How a nanobody fits a helix-turn-helix protein: a design-by-design reading

The surface the binder covers is a patch of helices and connecting loops, with positive charge, exposed aromatic rings and a small, glycine-rich loop lying close together. It belongs to a MerR-type helix-turn-helix domain protein from Actinomycetes, a member of a family known for DNA-binding transcription regulators. The binder is a nanobody, a single antibody domain that reaches its target mainly through three loops, CDR1, CDR2 and CDR3. Residues are numbered sequentially along each chain shown.

Target sequence: MRIGEFARRTGVSERALRYYEEQGLLTPERRPSGYRVYGDADVAAVRRIRILLGAGLNTAQILEILPCIVDEDGWLTPDCPELVEALREQRARIDSAIGELESTRANLDTIIGREKAAVSRGTRPPS

Starting nanobody sequence: QVQLQESGGGLVAAGGSLRLSCAASGNIDDFYFMGWYRQAPGKERELVASIFDDGTTNYADSVKGRFTISRDNAKNTVYLAMASLKPEDTAVYYCAASRAEFGPFLPLLANVLDYWGQGTQVTVSS

The predicted pose of the binder on its target:
């Protein structure tokens, strides 16, 4: 299939697909006329790229780890220690961000709780 | 290779205004996402303002209503207009961009961005 149909099938813009090829993440066949031809292997490759981007990896990280990835049961299985370490580092970054958001929420809960205490005291007239 | 270069930083009194510029060496129409991040001493980089290729903009709550992101494709430049500046806005401000496509929350993680400028210092005095 050509890039237009491939973009529709994968849900990725033609601009992004060309970028992924530039970065070495895709290697579609070329016809003698120079246009790109995409097959089922390319659909699978884009699916892996989208999963890894959705996990918050950048394209340079994805390029390094794609050779260590096998597709099992519709998900990606890491096949080497370097990939597992990279994924744990990304998970740690996400955990840190979640911790900051939880702390922010806890501060708001404290402020809200003081309003509830003030409302409870509001039934007594001030001296 | 696309390079990003920030300018317009400096020292400004509280309540003042600055406009940051981010000039791209390539065509900014190629970017899916462009954004401004800032890093105060001892803190991690945080997303301040962003603009997607469809024109959708987003702002951190701490700057909403005070900062405006915009882009000028003819000049290959993205701007951050900063008004009502506070000492808490003191940081190094970085322009960042991506040609990869992702969901709207992933840019909160700075590591997802492929292109970064060198940064420009903004200092707000009390």

The structures here are predicted, and the verdicts on binding are computed from them rather than measured.

In the starting model, CDR3 does most of the work. Its Ala100 lies against target Tyr20 and Leu53, Glu101 bonds to target Ser13, and Asn111 and Asp114 bond around target Gly56 to Thr59 and Gln90. CDR1 and CDR2 supply Asp29 and Asp53, which meet target Arg15. Each design below mutates the baseline, meaning the best design so far, and replaces it only if predicted binding is stronger.

1. The first design carries Asp29→Ala, Arg99→Ile and Ala100→Phe. It brings a large predicted loss, and the baseline stays. In the baseline, Asp29 bonds through its backbone to target Arg15, Arg99 pairs with target Glu22 and lies on target Tyr19, and Ala100 touches target Tyr20 and Leu53. The new model has no reliable placement, so its contacts cannot be read. Isoleucine has no charge to pair with target Glu22, which may contribute, but the three mutations cannot be separated.

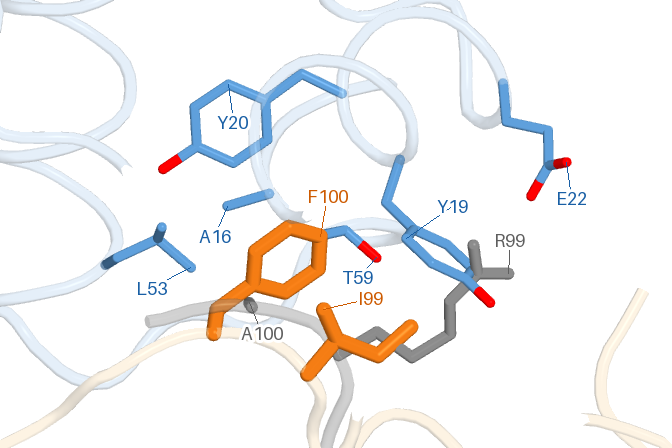
Ala100→Phe and Arg99→Ile in close-up, with the old side chains gray, the new ones orange and target residues, including Tyr19, Tyr20, Glu22 and Leu53, blue. Throughout, dashed lines are the polar contacts of just the one model drawn; only those that persist from model to model count as bonds in the text.

2. Asp30→Ser and Phe31→Leu come next, both in CDR1. Predicted binding is weaker, so neither is kept. Both positions make only slight contact with target Arg15 before and after. The visible change is next door, where Asp29 loses its backbone hydrogen bond to target Arg15. Serine also removes a negative charge near that arginine, a plausible part of the loss, though Phe31→Leu may share in it.

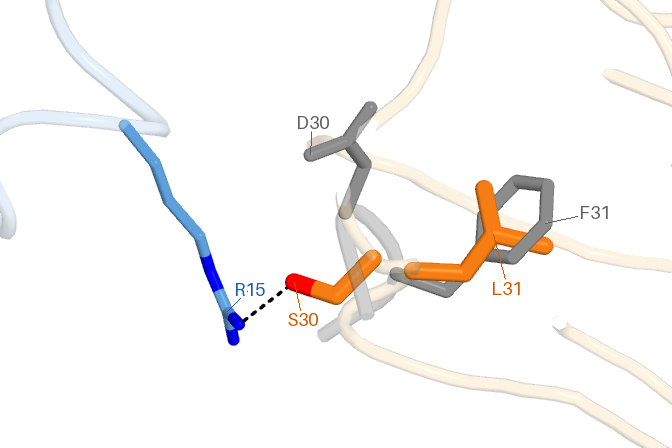
Asp30→Ser and Phe31→Leu beside target Arg15.

3. This design combines Tyr32→Val in CDR1, Asp53→Ala in CDR2 and Glu101→Ile in CDR3. The modelled interface deteriorates badly, and the baseline is unchanged. Asp53 had a salt bridge with target Arg15. Glu101 had side-chain hydrogen bonds to target Ser13, a backbone bond to target Tyr20 and contact with target Ala16. No dependable pose replaces them. Alanine and isoleucine can neither carry the charge nor make the side-chain hydrogen bonds of the acids they replace, which probably hurts, but the share of each mutation is unknown.

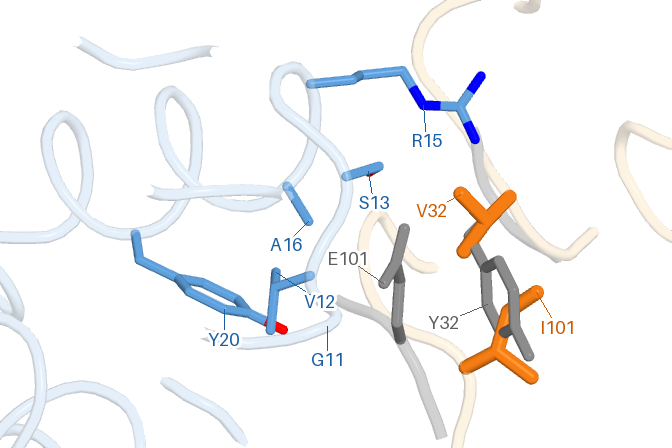
Glu101→Ile and Tyr32→Val laid onto the earlier design's pose, near target Ser13, Arg15, Ala16 and Tyr20.

4. Asp53→Glu, Ala100→Gly and Val112→Gly are made together. The result is a large predicted loss, and none is carried forward. Glutamate keeps the negative charge that faced target Arg15, but is longer. The two glycines remove the small side chains that lay against target Tyr20 and Leu53 (Ala100) and target Gly56 (Val112). Lost nonpolar contact is a reasonable suspect, but the binder's position is too uncertain to confirm it.

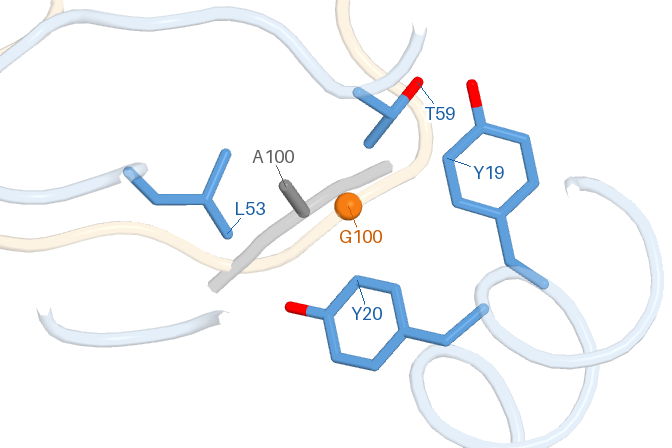
Ala100→Gly near target Tyr19, Tyr20, Leu53 and Thr59.

5. Here the mutations are Asp29→Tyr, Tyr32→Trp and Tyr115→Trp. Predicted binding is far weaker, and the baseline holds. Asp29 had been bonded to target Arg15 through its backbone, while Tyr32 and Tyr115 made only light contact with target Arg15 and Tyr19 respectively. All three replacements are large and aromatic. Added bulk may be hard to fit here, but the model gives no trustworthy new contacts, and no single mutation can be blamed.

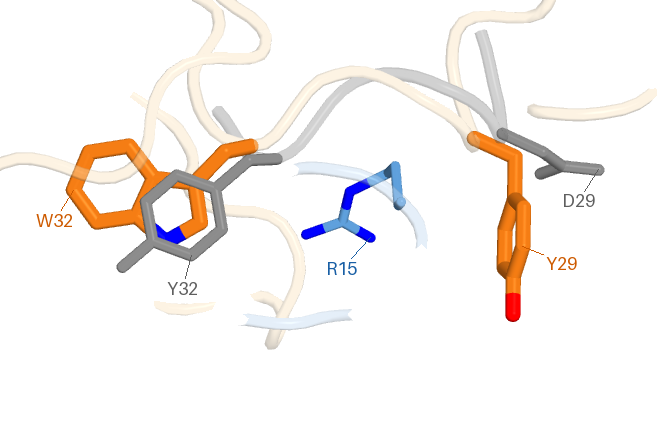
Asp29→Tyr and Tyr32→Trp in CDR1, with target Arg15.

6. Tyr32→Phe, Ala100→Trp and Asp114→Ser form the next set. The modelled interface deteriorates sharply, leaving the baseline in place. Ala100 sat against target Tyr20 and Leu53, and Asp114 hydrogen-bonded to target Tyr19 and Thr59. Tryptophan is much larger than alanine, so crowding is a likely concern. Serine can still hydrogen-bond, but is shorter and uncharged. With the placement lost, these effects cannot be told apart.

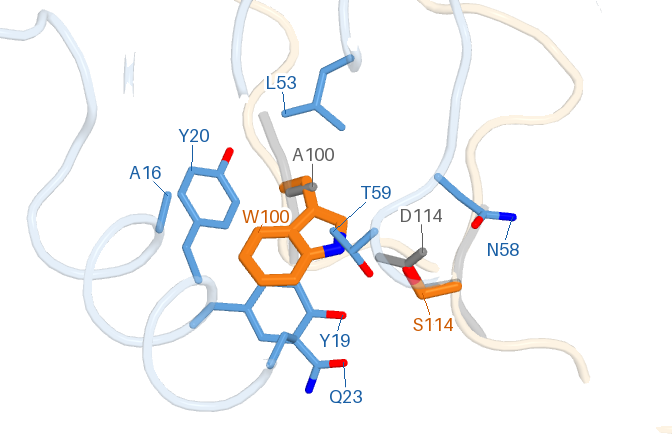
Ala100→Trp and Asp114→Ser laid onto the earlier design's pose, near target Tyr19, Tyr20, Leu53 and Thr59.

7. The mutations are Asp54→Ser in CDR2 with Ala110→Gly and Leu113→Pro in CDR3. This is another large predicted loss, and none is retained. Not one of the three original residues has a steady contact with the target, so the contacts do not explain the result. Glycine loosens a backbone and proline restricts it, so a change in the loop's own shape is possible, but the model cannot show whether that happens.

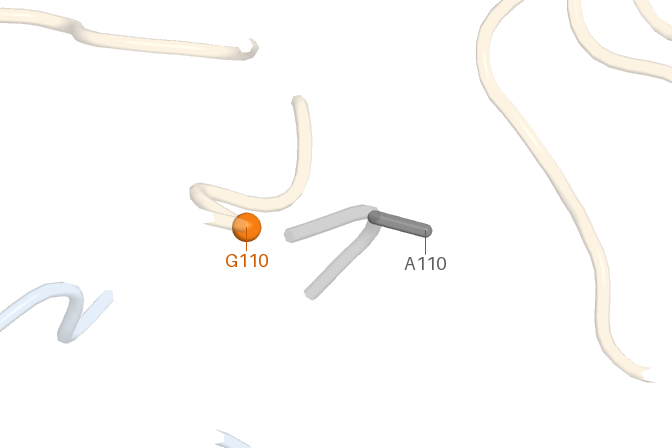
Ala110→Gly laid onto the earlier design's pose, with no target residue close enough to be drawn.

8. Asp53→Gly is paired with Arg99→Tyr. Predicted binding is weaker, and the baseline remains. Gly53 loses the contact and salt bridge with target Arg15. Tyr99 gives up the salt bridge with target Glu22, but stays on target Tyr19 and adds contact with target Arg15. Asp30 picks up a salt bridge with that arginine, while Asp29 loses its backbone bond there. The replacement charge contact evidently does not restore the whole interface, though the pair leaves open which mutation costs more.

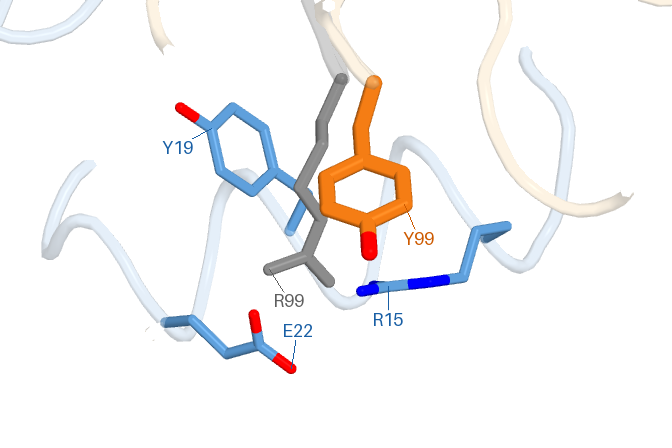
Arg99→Tyr near target Arg15, Tyr19 and Glu22.

9. Phe31→Glu, Leu109→Ile and Asp114→Gly are tested together. The predicted loss is large, and the baseline does not change. Phe31 only grazed target Arg15, Leu109 lay against target Ile94, and Asp114 bonded to target Tyr19 and Thr59. Glycine has no side chain with which to make those last bonds, a likely weakness. Isoleucine is still nonpolar, and the new glutamate could in principle suit an arginine, but no reliable pose shows either at work.

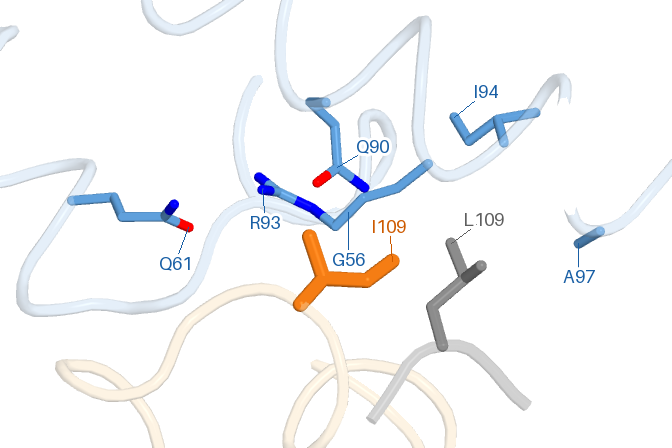
Leu109→Ile laid onto the earlier design's pose, near target Gln90, Arg93, Ile94 and Ala97.

10. Phe33→Leu, Asp54→Ser and Gly103→Asn make up this design. The modelled interface deteriorates, and the mutations are dropped. None of these positions touches the target steadily before or after. Elsewhere, Glu101 gains a salt bridge with target Arg15 and Asn111 gains a hydrogen bond to target Gln61, while Glu101 loses its backbone bond to target Tyr20. Those listed changes do not account for the weaker prediction.

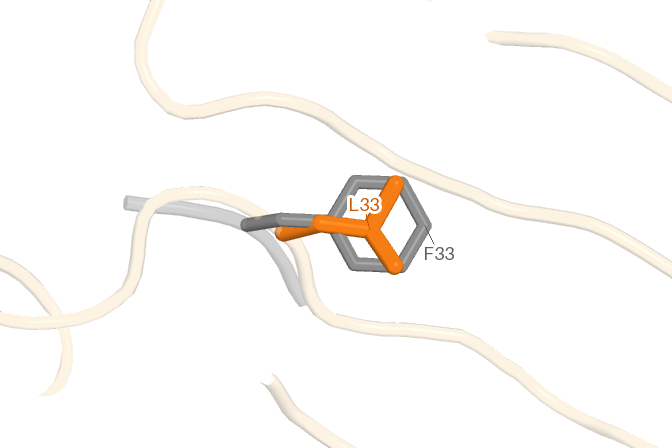
Phe33→Leu in CDR1, with no target residue close enough to be drawn.

11. Val112→Glu and Asp114→Glu both place a glutamate in the later part of CDR3. Predicted binding is far weaker, and the baseline stands. Val112 had lain against target Gly56, a contact suited to a nonpolar side chain. Asp114 had bonded to target Tyr19 and Thr59. A charge in place of valine is a plausible problem, while Asp114→Glu keeps the charge but lengthens the side chain. The pose is unreliable, so neither can be singled out.

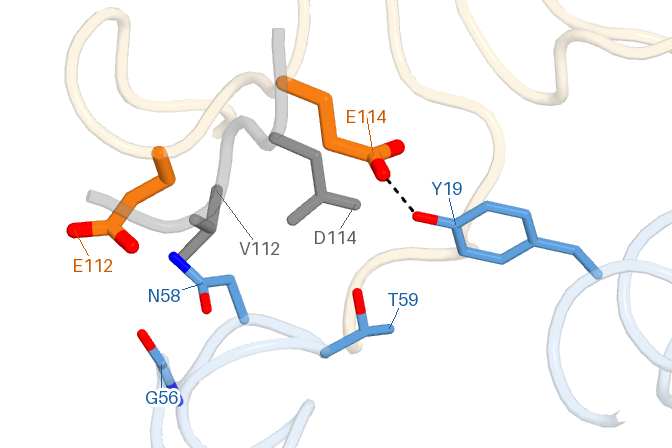
Asp114→Glu and Val112→Glu near target Tyr19, Gly56, Asn58 and Thr59.

12. Phe33→Val, Arg99→Tyr and Gly103→Pro are introduced together. This is a predicted gain, and all three enter the baseline. Tyr99 stays on target Tyr19 without the old salt bridge to target Glu22. Pro103 now touches target Gly54, and neighbouring Phe102 reaches target Leu53. Asp29 loses its backbone bond to target Arg15, and Val33 has no steady contact. The added nonpolar contact may outweigh the lost polar ones, but the gain belongs to the set.

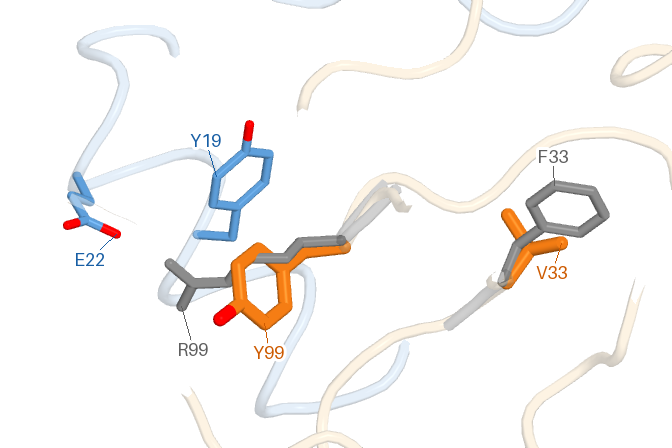
Arg99→Tyr and Phe33→Val, with target Tyr19 and Glu22.

13. From this new baseline, Pro103→His and Tyr115→Ile are made. Predicted binding is weaker, so Pro103 and Tyr115 stay. His103 no longer holds target Gly54, and Ile115 no longer holds target Tyr19. Isoleucine lacks the aromatic ring that tyrosine laid against another tyrosine, which probably matters. The loss at position 103 occurs in the same design, so the two costs cannot be divided.

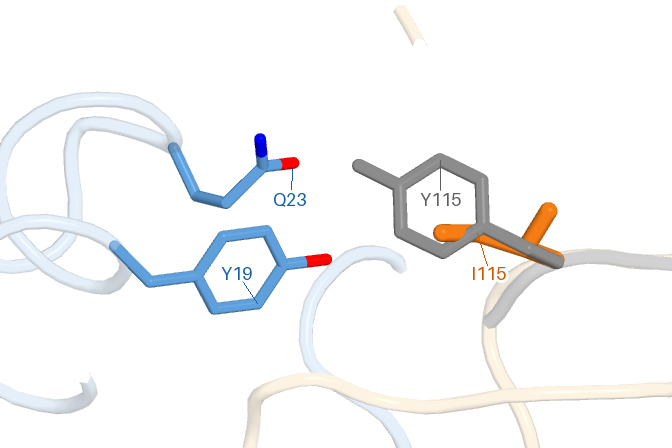
Tyr115→Ile near target Tyr19 and Gln23.

14. Leu109→Phe and Val112→Ser are next. The modelled interface deteriorates, and neither is adopted. Phe109 makes firmer contact than leucine did, lying on target Arg93, Ile94 and Ala97. Ser112, however, keeps only a light touch on target Gly56 and Asn58, where valine had lain steadily on Gly56. Serine is smaller and more polar, so the loss there may outweigh the gain at 109, though the two are not tested apart.

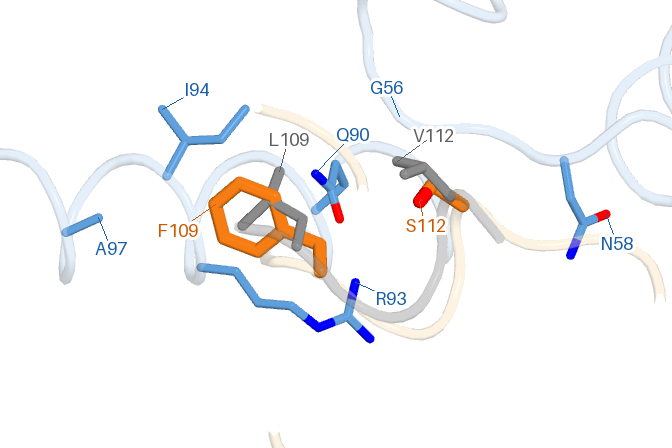
Leu109→Phe and Val112→Ser near target Gly56, Asn58, Arg93, Ile94 and Ala97.

15. Ala100→Asp and Leu109→Asn both exchange a nonpolar side chain for a polar one. The predicted loss is large, and the baseline is untouched. Ala100 had lain against target Leu53, and Leu109 had been lightly in reach of target Gln90, Arg93, Ile94 and Ala97. Charge or polarity beside nonpolar leucine and isoleucine is a likely mismatch. The model finds no dependable pose, so the separate contributions stay unknown.

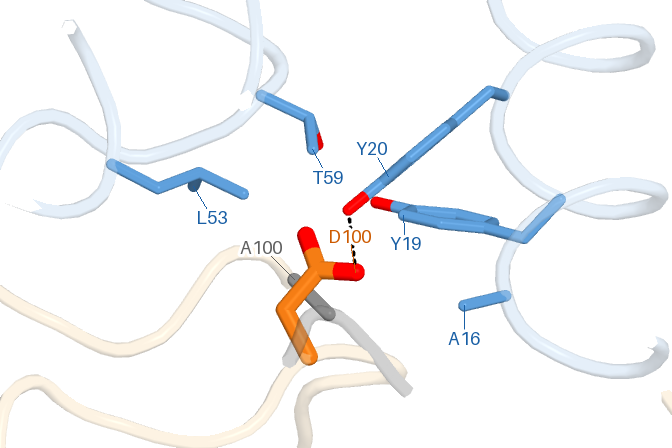
Ala100→Asp near target Ala16, Tyr19, Tyr20, Leu53 and Thr59.

16. Asp30→Ser returns, now with Pro107→Ala. Predicted binding is stronger, and both mutations join the baseline. Ser30 gives up the backbone bond and close contact that Asp30 had with target Arg15. Asp29 takes over, lying on target Arg15 and forming a salt bridge with target Arg18. Leu106 loses its contact with target Gly56, and position 107 touches nothing steadily. The new charge pairing may help, but the pair shares the credit. Asp30→Ser had accompanied a loss in design 2, so its effect may depend on its surroundings.

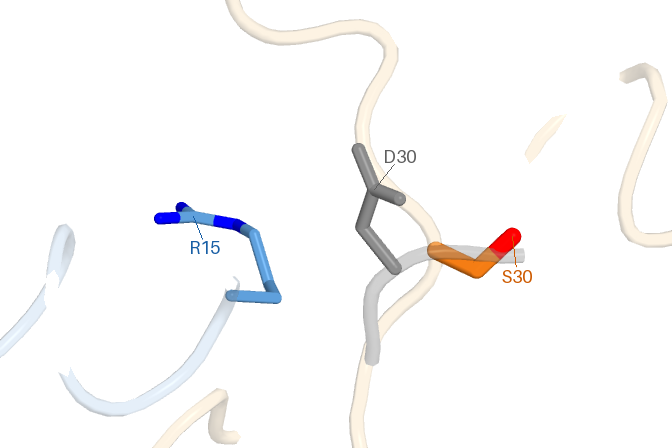
Asp30→Ser beside target Arg15.

17. Asn27→Val and Phe102→Ala are combined. This is a predicted loss, and the baseline keeps Asn27 and Phe102. Position 27 has no steady contact either way. Ala102 only grazes target Leu53, where phenylalanine had lain firmly, and its smaller size is a likely reason. Leu106 regains target Gly56, but Asn111 loses its bond to target Gln61, and Asp114 loses its contact with target Thr59 and its bond to that residue's backbone. Asn27→Val may still contribute.

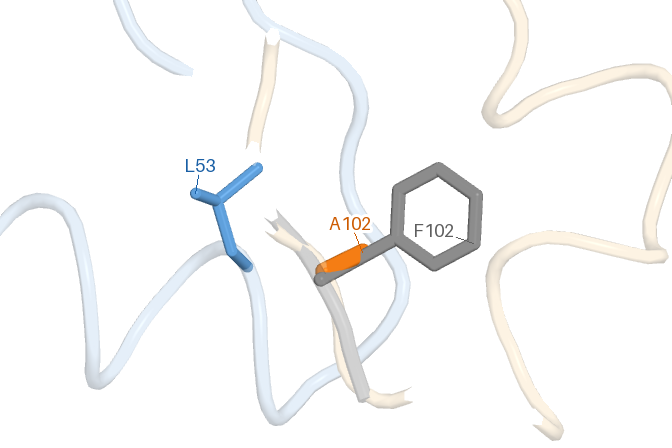
Phe102→Ala beside target Leu53.

18. Tyr99→Trp and Leu106→Tyr enlarge two CDR3 side chains. Predicted binding is weaker, and neither is accepted. Trp99 still lies on target Arg15 and Tyr19. Tyr106 even gains contact with target Gly56 and a hydrogen bond to the backbone of target Gly54. Yet Ala100 loses its contact with target Leu53. The extra bulk may have disturbed that neighbouring contact, though the model does not show which mutation is responsible.

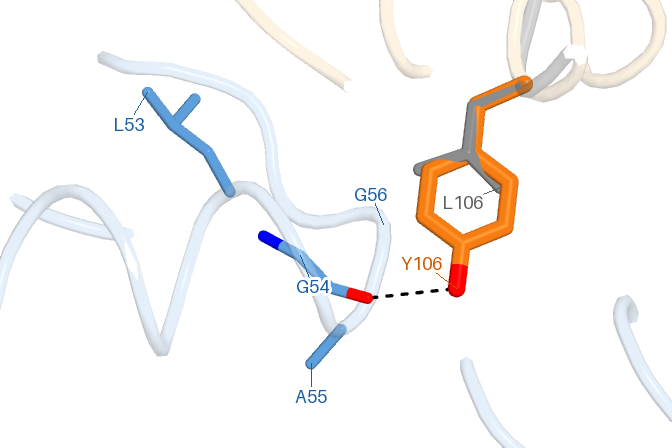
Leu106→Tyr near target Leu53, Gly54, Ala55 and Gly56.

The overall best is therefore the baseline set by design 16. It carries Asp30→Ser, Phe33→Val, Arg99→Tyr, Gly103→Pro and Pro107→Ala, and its predicted binding is far stronger than the start's.

Final nanobody sequence: QVQLQESGGGLVAAGGSLRLSCAASGNIDSFYVMGWYRQAPGKERELVASIFDDGTTNYADSVKGRFTISRDNAKNTVYLAMASLKPEDTAVYYCAASYAEFPPFLALLANVLDYWGQGTQVTVSS

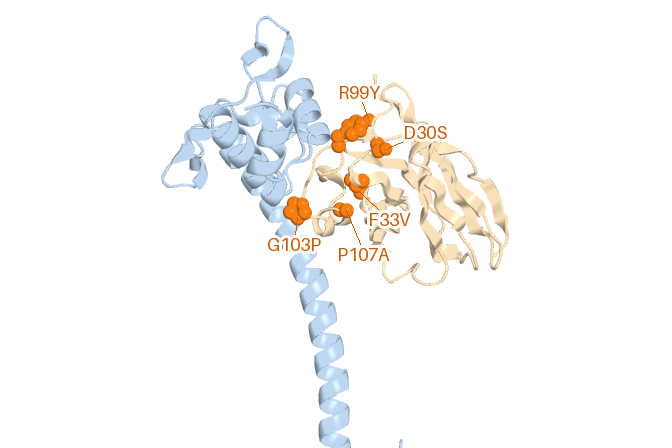
The whole final complex, with the target pale blue, the binder pale orange and the side chains that differ from the start shown as orange spheres.

What this target wants from a binder, as far as the predictions can say, is a CDR3 that combines modest nonpolar contacts with well-placed polar ones. Near target Leu53 and Gly54, they favor a small Ala100, together with Phe102, Pro103 and Leu106. Glycine, aspartate, phenylalanine and tryptophan at position 100 all appear in designs with large losses, though always beside other mutations. Tyrosine suits positions 99 and 115, where it lies on target Tyr19. Tryptophan at 99 keeps that contact but comes with a loss, so a larger ring is not automatically better.

Around target Gly56 to Thr59, the predictions favor nonpolar Val112 and acidic Asp114. Glycine, glutamate and serine at 112, and serine, glycine and glutamate at 114, all accompany losses, again never alone. Glu101, bonded to target Ser13, and Asn111, bonded to target Gly56, Asn58, Gln61 and Gln90, are best left in place. Glu101 was replaced only once, in a group, and Asn111 never, so that advice rests mostly on their contacts.

The positive patch at target Arg15 and Arg18 favors an acid, supplied in the final model by Asp29. Replacing Asp53 always accompanied a loss, even with glutamate, so keeping it is prudent, although it is not among the final model's main contacts. Above all, avoid bulk, charge or lost side chains where CDR3 already fits closely, and treat residues without target contact with care, since changing them can also coincide with a large predicted loss.